Side-chain swaps in a minibinder for a bacterial HPt domain-containing protein

Target sequence: MDFKHLANELGVGEDIFIELVDSWINSTGEDIVTLESVRDASDINKAVDYAHKIKGASFQLGFNEIAEVAKSVEIRARSGSIEGLAAALGELRTKRVEIMEFRKNFPTHA

Starting binder sequence: SLTKAEREDLAKVETLISLLVPLMRFYGASEKEVDESVDYIKENRLTSKQAADVVIDFSAEYAGKNQ

Co-folded model of the target and the binder:
Amino acid sequence: MDFKHLANELGVGEDIFIELVDSWINSTGEDIVTLESVRDASDINKAVDYAHKIKGASFQLGFNEIAEVAKSVEIRARSGSIEGLAAALGELRTKRVEIMEFRKNFPTHA
Amino acid sequence: SLTKAEREDLAKVETLISLLVPLMRFYGASEKEVDESVDYIKENRLTSKQAADVVIDFSAEYAGKNQ
């Protein structure tokens, strides 16, 4: 993960990019908790909506692996299935922790 | 009078608005919606951290539709 490169791709300074990353960490954490509440197909729209949210925010910052996991959840949910949701949530949690570790270790701008 | 930290934060907010506006237009937001979002940031005197939340929330709602 290269926050300097991703900030440049977005066209912003690193100071701004890490604020966007902090916002993404918090937003995605809340969305994962919401997705954990999905128990069966009666909540399928929640799975669609919140997977979509993680996907959109992740693609915006260039977190493409994370976005693809969320996209797979969204696609399956649109077809009426929450199969694989728990496994995807585990993967999203792990990847979010990885982003948090990169953020924590990213040098603050002077 | 603004401190150095407050001036730097305001500059970050202006940069985040400059990112947000063309992003909103690209995804088809009306000029009214653009103006309302910019006004929300300015009138409520959002910090750069709060303005970053606005960008992320917009991306979560709209940008993913094109991916």
């Amino acid at each position: 993960m290269d926050f300097k490169h991703l900030a440049n791709e977005l066209g912003v300074g690193e100071d701004i990019f890490i604020e966007l990353v902090d916002s993404w960490i918090n937003s995605t954490g809340e969305d994962i908790v919401t997705l954990e509440s999905v128990r069966d197909a009666s909540d399928i729209n929640k799975a669609v909506d919140y997977a979509h949210k993680i996907k959109g925010a992740s693609f915006q910052l260039g977190f493409n692996e994370i976005a693809e996991v969320a996209k797979s959840v969204e696609i399956r949910a649109r077809s009426g299935s929450i199969e694989g949701l728990a496994a995807a949530l585990g993967e999203l949690r792990t990847k979010r922790v990885e982003i948090m570790e990169f953020r924590k270790n990213f040098p603050t701008h002077a | 009078s603004l401190t150095k930290a407050e001036r730097e934060d305001l500059a970050k907010v202006e940069t985040l608005i400059s990112l947000l506006v063309p992003l909103m237009r690209f995804y088809g937001a009306s000029e009214k919606e653009v103006d309302e979002s910019v006004d929300y940031i300015k009138e409520n005197r959002l910090t750069s951290k709060q303005a970053a939340d606005v960008v992320i929330d917009f991306s979560a709602e709209y940008a993913g539709k094109n991916q």

All structures and changes in binding described here come from computation, not from measurement.

Trial 1. What does S59N/E61D do to the starting binder, which is the first template (the best design so far)?

Prediction: The modelled interface deteriorates sharply. On binder helix 3, S59 hydrogen-bonds to target Q60, while E61 makes a backbone hydrogen bond with target H52 and a salt bridge with target K53. N59 rests against target G56 instead, and the shorter D61 finds no lasting partner. Either swap could be responsible.

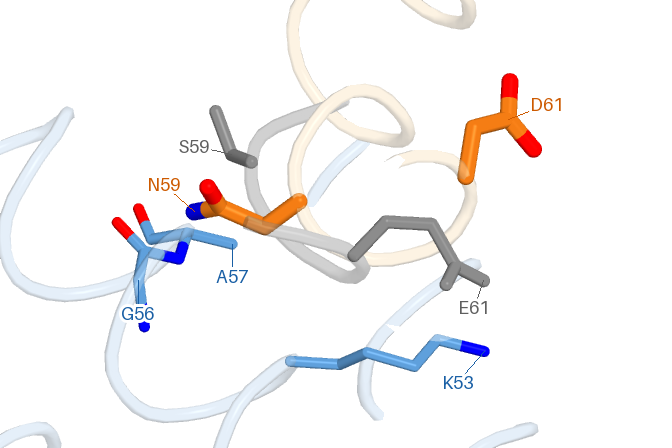
S59N/E61D near target K53, G56 and A57, with the old binder laid onto the new pose, old side chains gray, new ones orange and target residues blue. Here and below, any dashes link polar atoms that lie close in one sampled model; only those that persist from model to model count as bonds in the text.

Trial 2. How does L23->Y, on binder helix 1, fare?

Prediction: It is tolerated, with no real gain. Tyrosine keeps leucine's contact with target Q60 and adds a hydrogen bond to it, but binder E61 loses its salt bridge to target K53. The two effects may cancel, and the template stays.

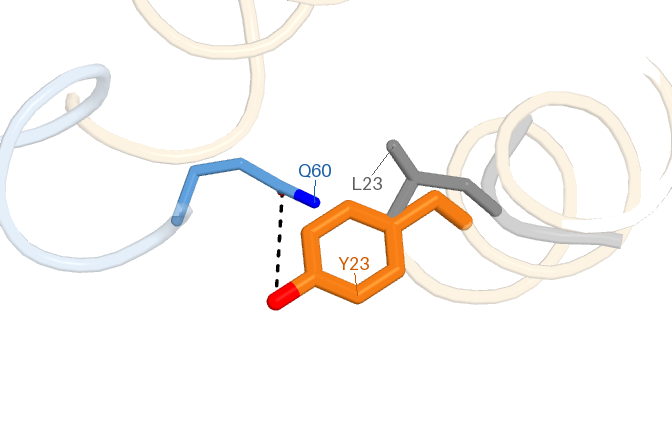
L23->Y beside target Q60.

Trial 3. What follows from K12L/G64D?

Prediction: This is a much poorer predicted binder. On helix 1, L12 still touches target I16 but cannot form lysine's salt bridge with target E19. On helix 3, D64 leans against target H52, and glycine's backbone hydrogen bond with target K55 is gone.

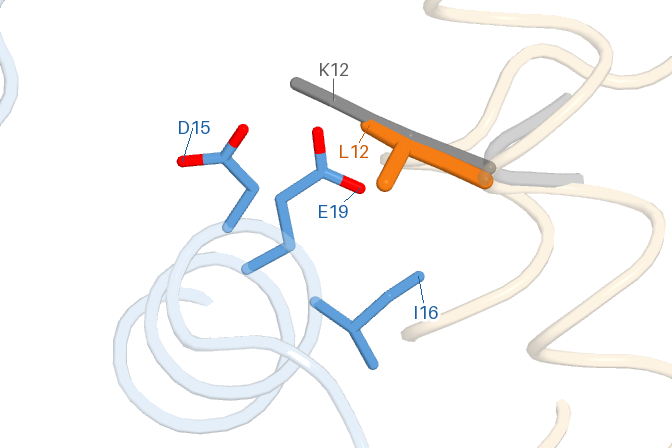
K12->L with target D15, I16 and E19.

Trial 4. What about K12->N alone?

Prediction: The model finds binding about as likely as before, and the template is unchanged. Asparagine also keeps the contact with target I16 and gives up the salt bridge to target E19. That bridge therefore looks dispensable, which casts suspicion on G64->D in trial 3 without clearing leucine.

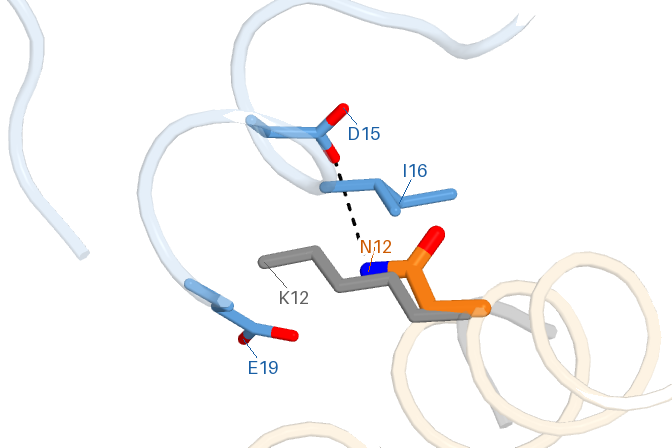
K12->N with target D15, I16 and E19.

Trial 5. How does helix 3 respond to K49R/A60I?

Prediction: The pair is predicted to be very damaging. K49 only grazes target E19, whereas R49 lies against target D22. I60 keeps alanine's contact with target K53 and adds a backbone hydrogen bond with target H52. However, binder I56 parts from target W24, and binder E61 loses its salt bridge. Added bulk may stop the helix from seating fully.

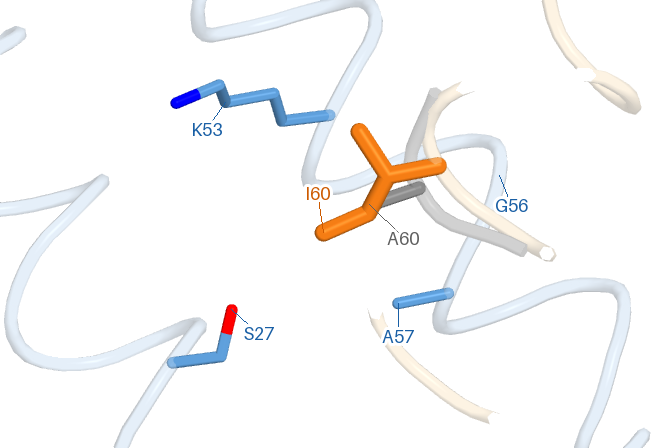
A60->I among target S27, K53, G56 and A57.

Trial 6. What happens with L23R/A52E?

Prediction: The variant is far less likely to bind, by the model, and has no reliable placement on the target. In the template, L23 touches target Q60, and A52 on helix 3 sits against target E19 and L20. A glutamate there would plausibly crowd the site and repel E19, though R23 may share the blame.

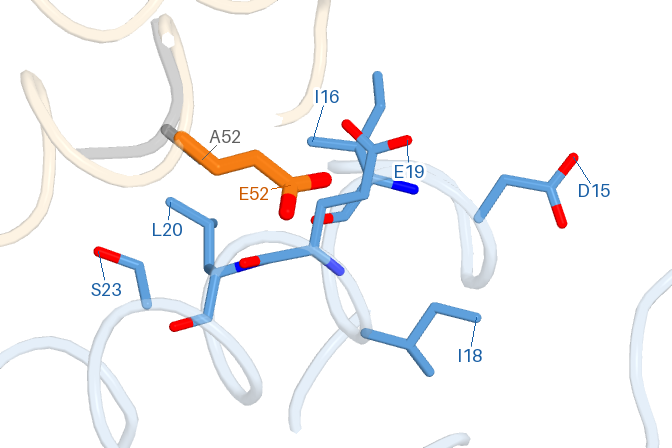
A52->E near target E19, L20 and S23, with the variant laid onto the earlier design's pose.

Trial 7. What is the effect of L16->K on helix 1?

Prediction: It gives a poorer predicted binder. Leucine lies against target I16 and L20; lysine keeps I16 but trades L20 for a salt bridge with target E19. Covering this hydrophobic patch appears to be worth more than the charge pair.

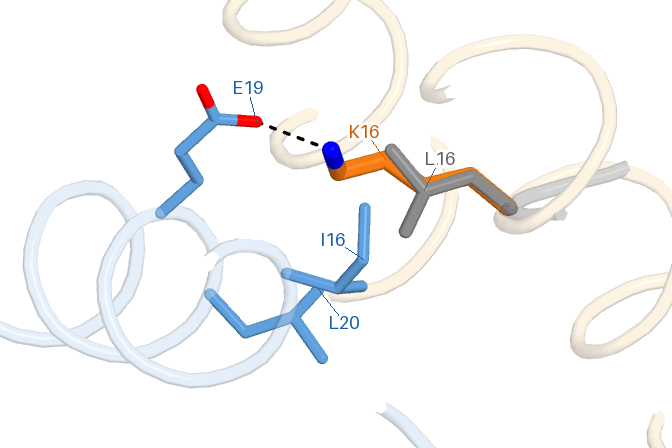
L16->K with target I16, E19 and L20.

Trial 8. Where does S59->M lead?

Prediction: The modelled interface improves, and this variant becomes the template. Methionine gives up serine's hydrogen bond to target Q60 but stays against that residue and reaches target L10 and L61, a hydrophobic pair that probably suits its flexible, nonpolar chain. Binder Y27 now hydrogen-bonds to Q60 and binder A63 touches it, while binder L23 leaves it and binder E61 loses its salt bridge.

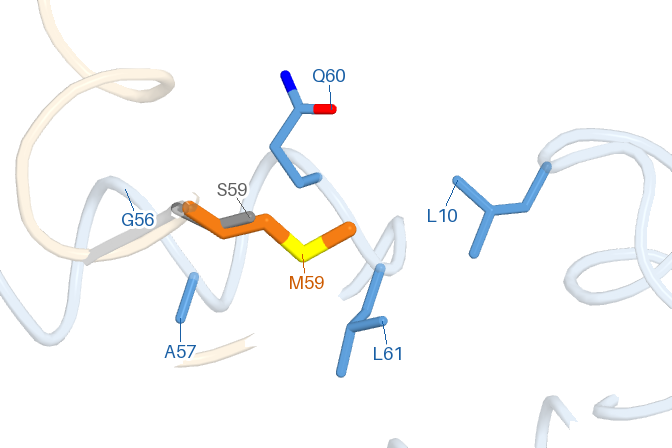
S59->M among target L10, Q60 and L61.

Trial 9. What comes of T15S/E33D?

Prediction: The pair is predicted to be advantageous, and both swaps enter the template. On helix 1, S15 touches target I16 just as threonine does. Position 33, on helix 2, has no persistent contact with the target in either form. The contacts do not explain the gain.

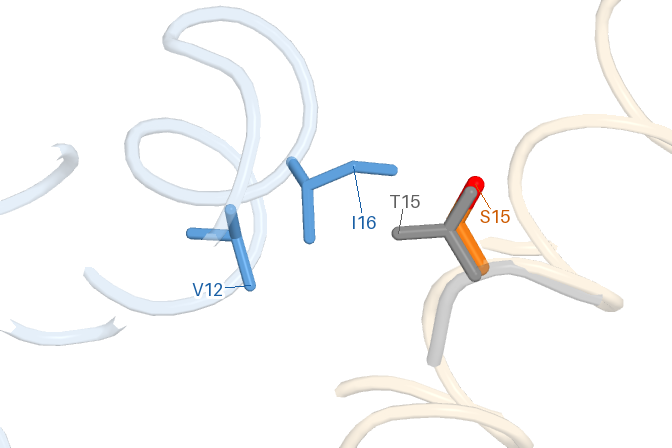
T15->S near target V12 and I16.

Trial 10. What if M59->S restores the original serine?

Prediction: The reversal is tolerated, with little change, and the template keeps M59. Serine loses methionine's contacts with target L10, A57 and L61 but regains its hydrogen bond to target Q60. Binder L23 returns to Q60 as binder Y27 loses its bond there. Methionine's advantage thus seems to depend on the surrounding sequence.

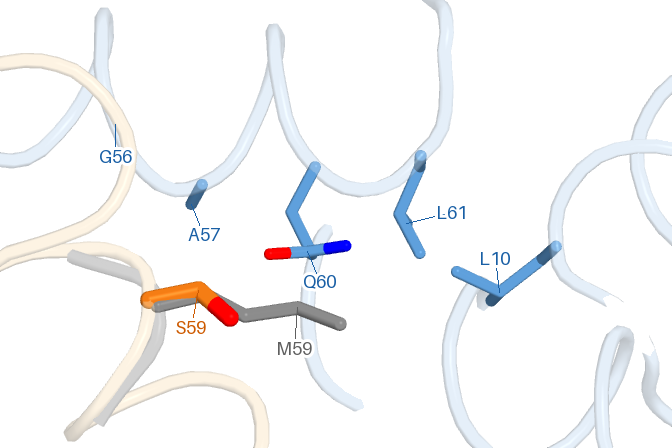
M59->S among target L10, A57, Q60 and L61.

Trial 11. How does M59K/A63I, on helix 3, turn out?

Prediction: Binding becomes much less likely, by the model, and the binder sits differently on the target. K59 leaves methionine's largely hydrophobic site for a salt bridge with target E19, and I63 lacks alanine's contact with target Q60. A charge may be unwelcome in that site, but neither swap is tested alone.

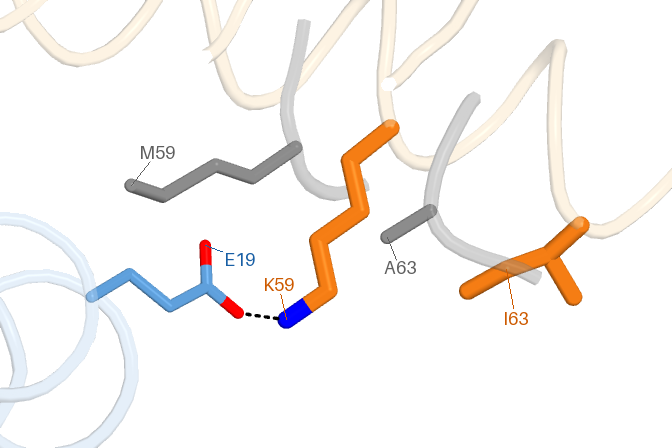
M59K/A63I with target E19, the old binder laid onto the new pose.

Trial 12. What does S48G/I56D do on the same helix?

Prediction: It is predicted to be severely damaging, and no dependable pose emerges. In the template, S48 hydrogen-bonds to target E19, and I56 nestles among target L20, S23, W24 and L61. Burying aspartate there should be costly, while glycine removes a hydroxyl and tends to weaken helices.

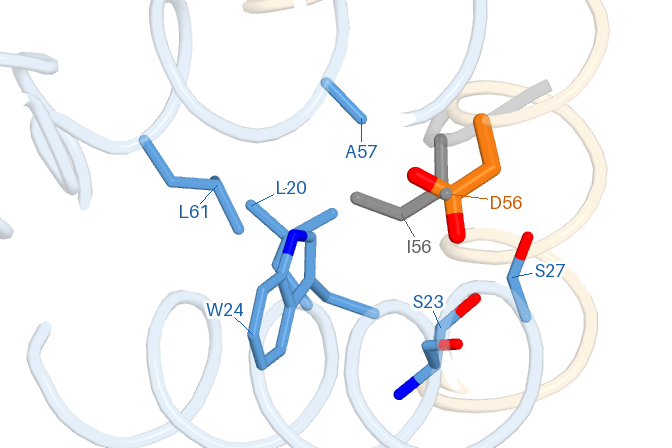
I56->D near target L20, S23, W24 and L61, with the variant laid onto the earlier design's pose.

Trial 13. What about A63R/K65R, near the end of helix 3?

Prediction: The result is a far poorer predicted binder, which the model cannot place with confidence. The template's A63 meets target Q60, and its K65 meets target H52. Alanine to arginine is the more drastic change and may not fit, though the pairing leaves this uncertain.

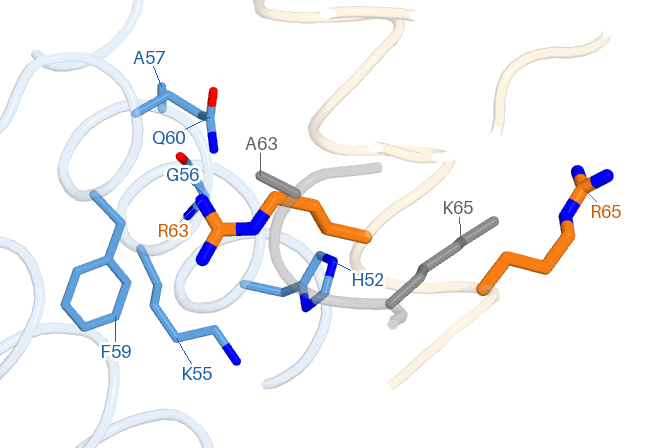
A63R/K65R near target H52, F59 and Q60, with the variant laid onto the earlier design's pose.

Trial 14. How does K12W/E61D compare with the template?

Prediction: The modelled interface deteriorates greatly. Tryptophan touches target D15, I16 and E19 but forms no salt bridge. Binder D9 comes close to the like-charged E19, and binder K49 loses a backbone hydrogen bond with it. D61 exchanges a backbone hydrogen bond with target H52 for a salt bridge with target K53. E61->D also features in the large drop of trial 1, but always with a partner.

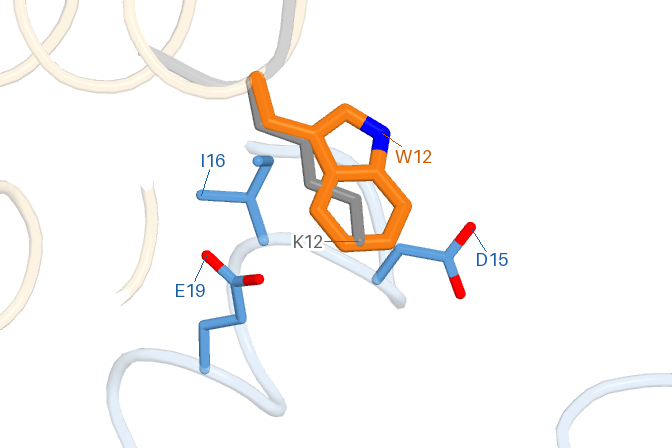
K12->W against target D15, I16 and E19.

Trial 15. What results from M59Y/E61Q?

Prediction: This variant is less likely to bind, by the model. Tyrosine keeps target A57 and Q60 but misses L10 and L61. Q61 merely brushes target H52, without the backbone hydrogen bond. The rigid ring may fit less well than methionine, though the two swaps cannot be separated.

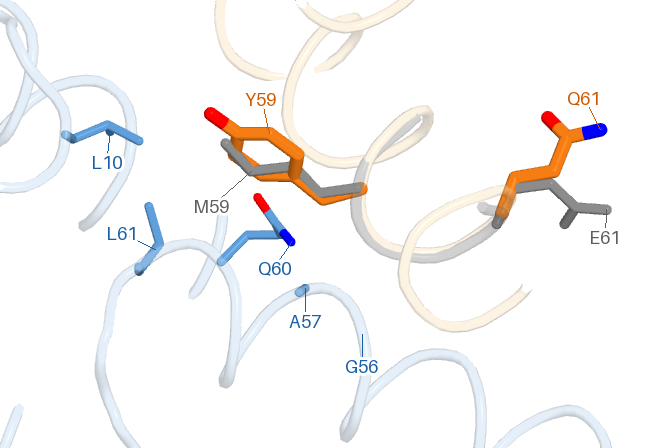
M59->Y, from M59Y/E61Q, among target L10, A57, Q60 and L61.

Trial 16. What difference does A52->V make?

Prediction: This swap alone is predicted to be highly damaging. Valine keeps alanine's contacts with target E19 and L20 and adds target S23. Yet binder L16 separates from L20, binder I56 from target W24, and binder K49 loses its backbone hydrogen bond with E19. The branched side chain probably acts as a wedge, consistent with the crowding suspected in trial 6.

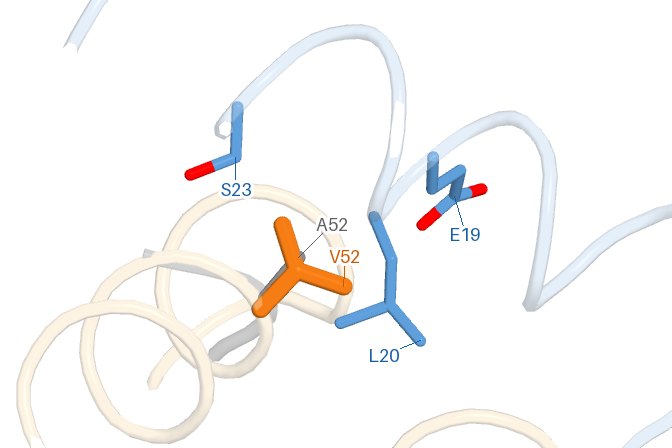
A52->V against target E19, L20 and S23.

Trial 17. What is the outcome of P22R/E61T?

Prediction: It yields a better predicted binder, and both swaps are carried into the template. On helix 1, P22 has no stable contact with the target, whereas arginine hydrogen-bonds to the backbone of target L10. Removing proline may also steady the helix. T61 retains the backbone hydrogen bond with target H52. The credit belongs to the pair.

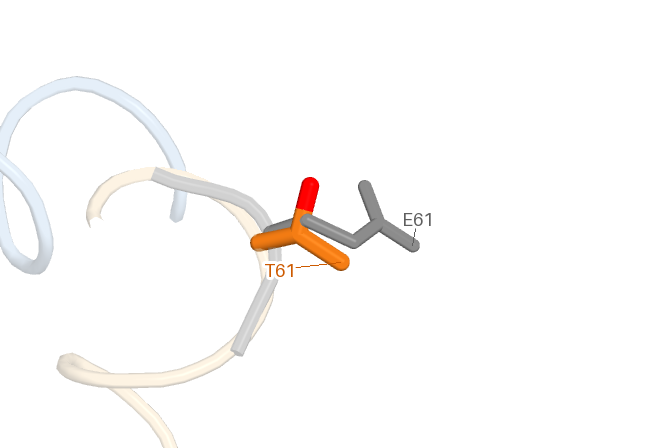
E61->T, with no target residue close enough to be drawn.

Trial 18. What does M59V/G64Q bring?

Prediction: The pair is tolerated, with little net effect, and the template stands. Valine touches target A57 and Q60 but not L10 or L61. Q64 meets target H52 in place of glycine's backbone hydrogen bond with target K55. Binder T61, A63 and Q67 also lose links to target H52, G56 and K55, respectively. These losses apparently cost little, so missing contacts alone may not explain trials 3 and 15.

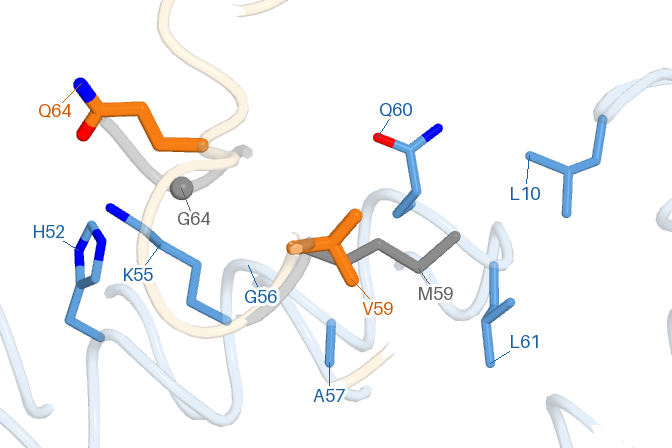
M59V/G64Q near target H52, K55, A57 and Q60.

The best design overall is the template from trial 17, carrying T15S/P22R/E33D/S59M/E61T. It is a far better predicted binder than the start, and its interface is modelled with confidence.

Final binder sequence: SLTKAEREDLAKVESLISLLVRLMRFYGASEKDVDESVDYIKENRLTSKQAADVVIDFMATYAGKNQ

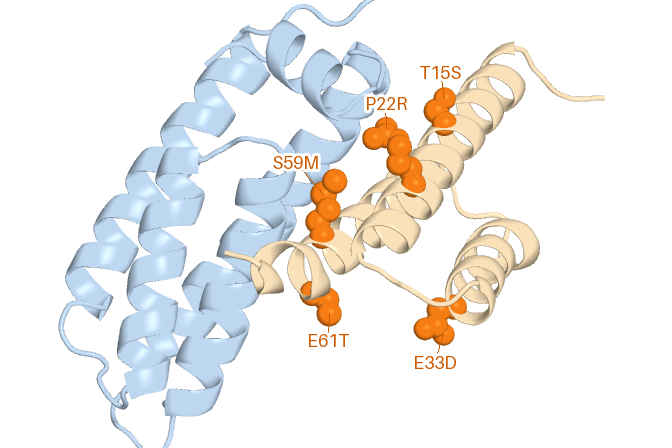
The whole final complex, with the target pale blue, the binder pale orange and side chains that differ from the start as orange spheres.

For this target, the predictions favor a hydrophobic center formed by binder helices 1 and 3. Binder L16 covers target I16 and L20, binder V55 joins it at L20, and binder I56 reaches target L20, W24 and L61. Binder position 52 is best kept as small as alanine, and alanines at 60 and 63 look prudent, although they are only tested in pairs. Methionine at 59 extends the center to target L10, but serine and valine can be tolerated.

Around this center, the favored design hydrogen-bonds through binder R22, Y27, S48 and D53 to target L10, Q60, E19 and S23, respectively, and makes backbone hydrogen bonds with target H52 and K55. The predictions argue against extra bulk at binder position 52 and lysine at 16, and less directly against charge at 56 or 59 and aspartate at 61 or 64. They give no reason to trade hydrophobic contact for a salt bridge with target E19.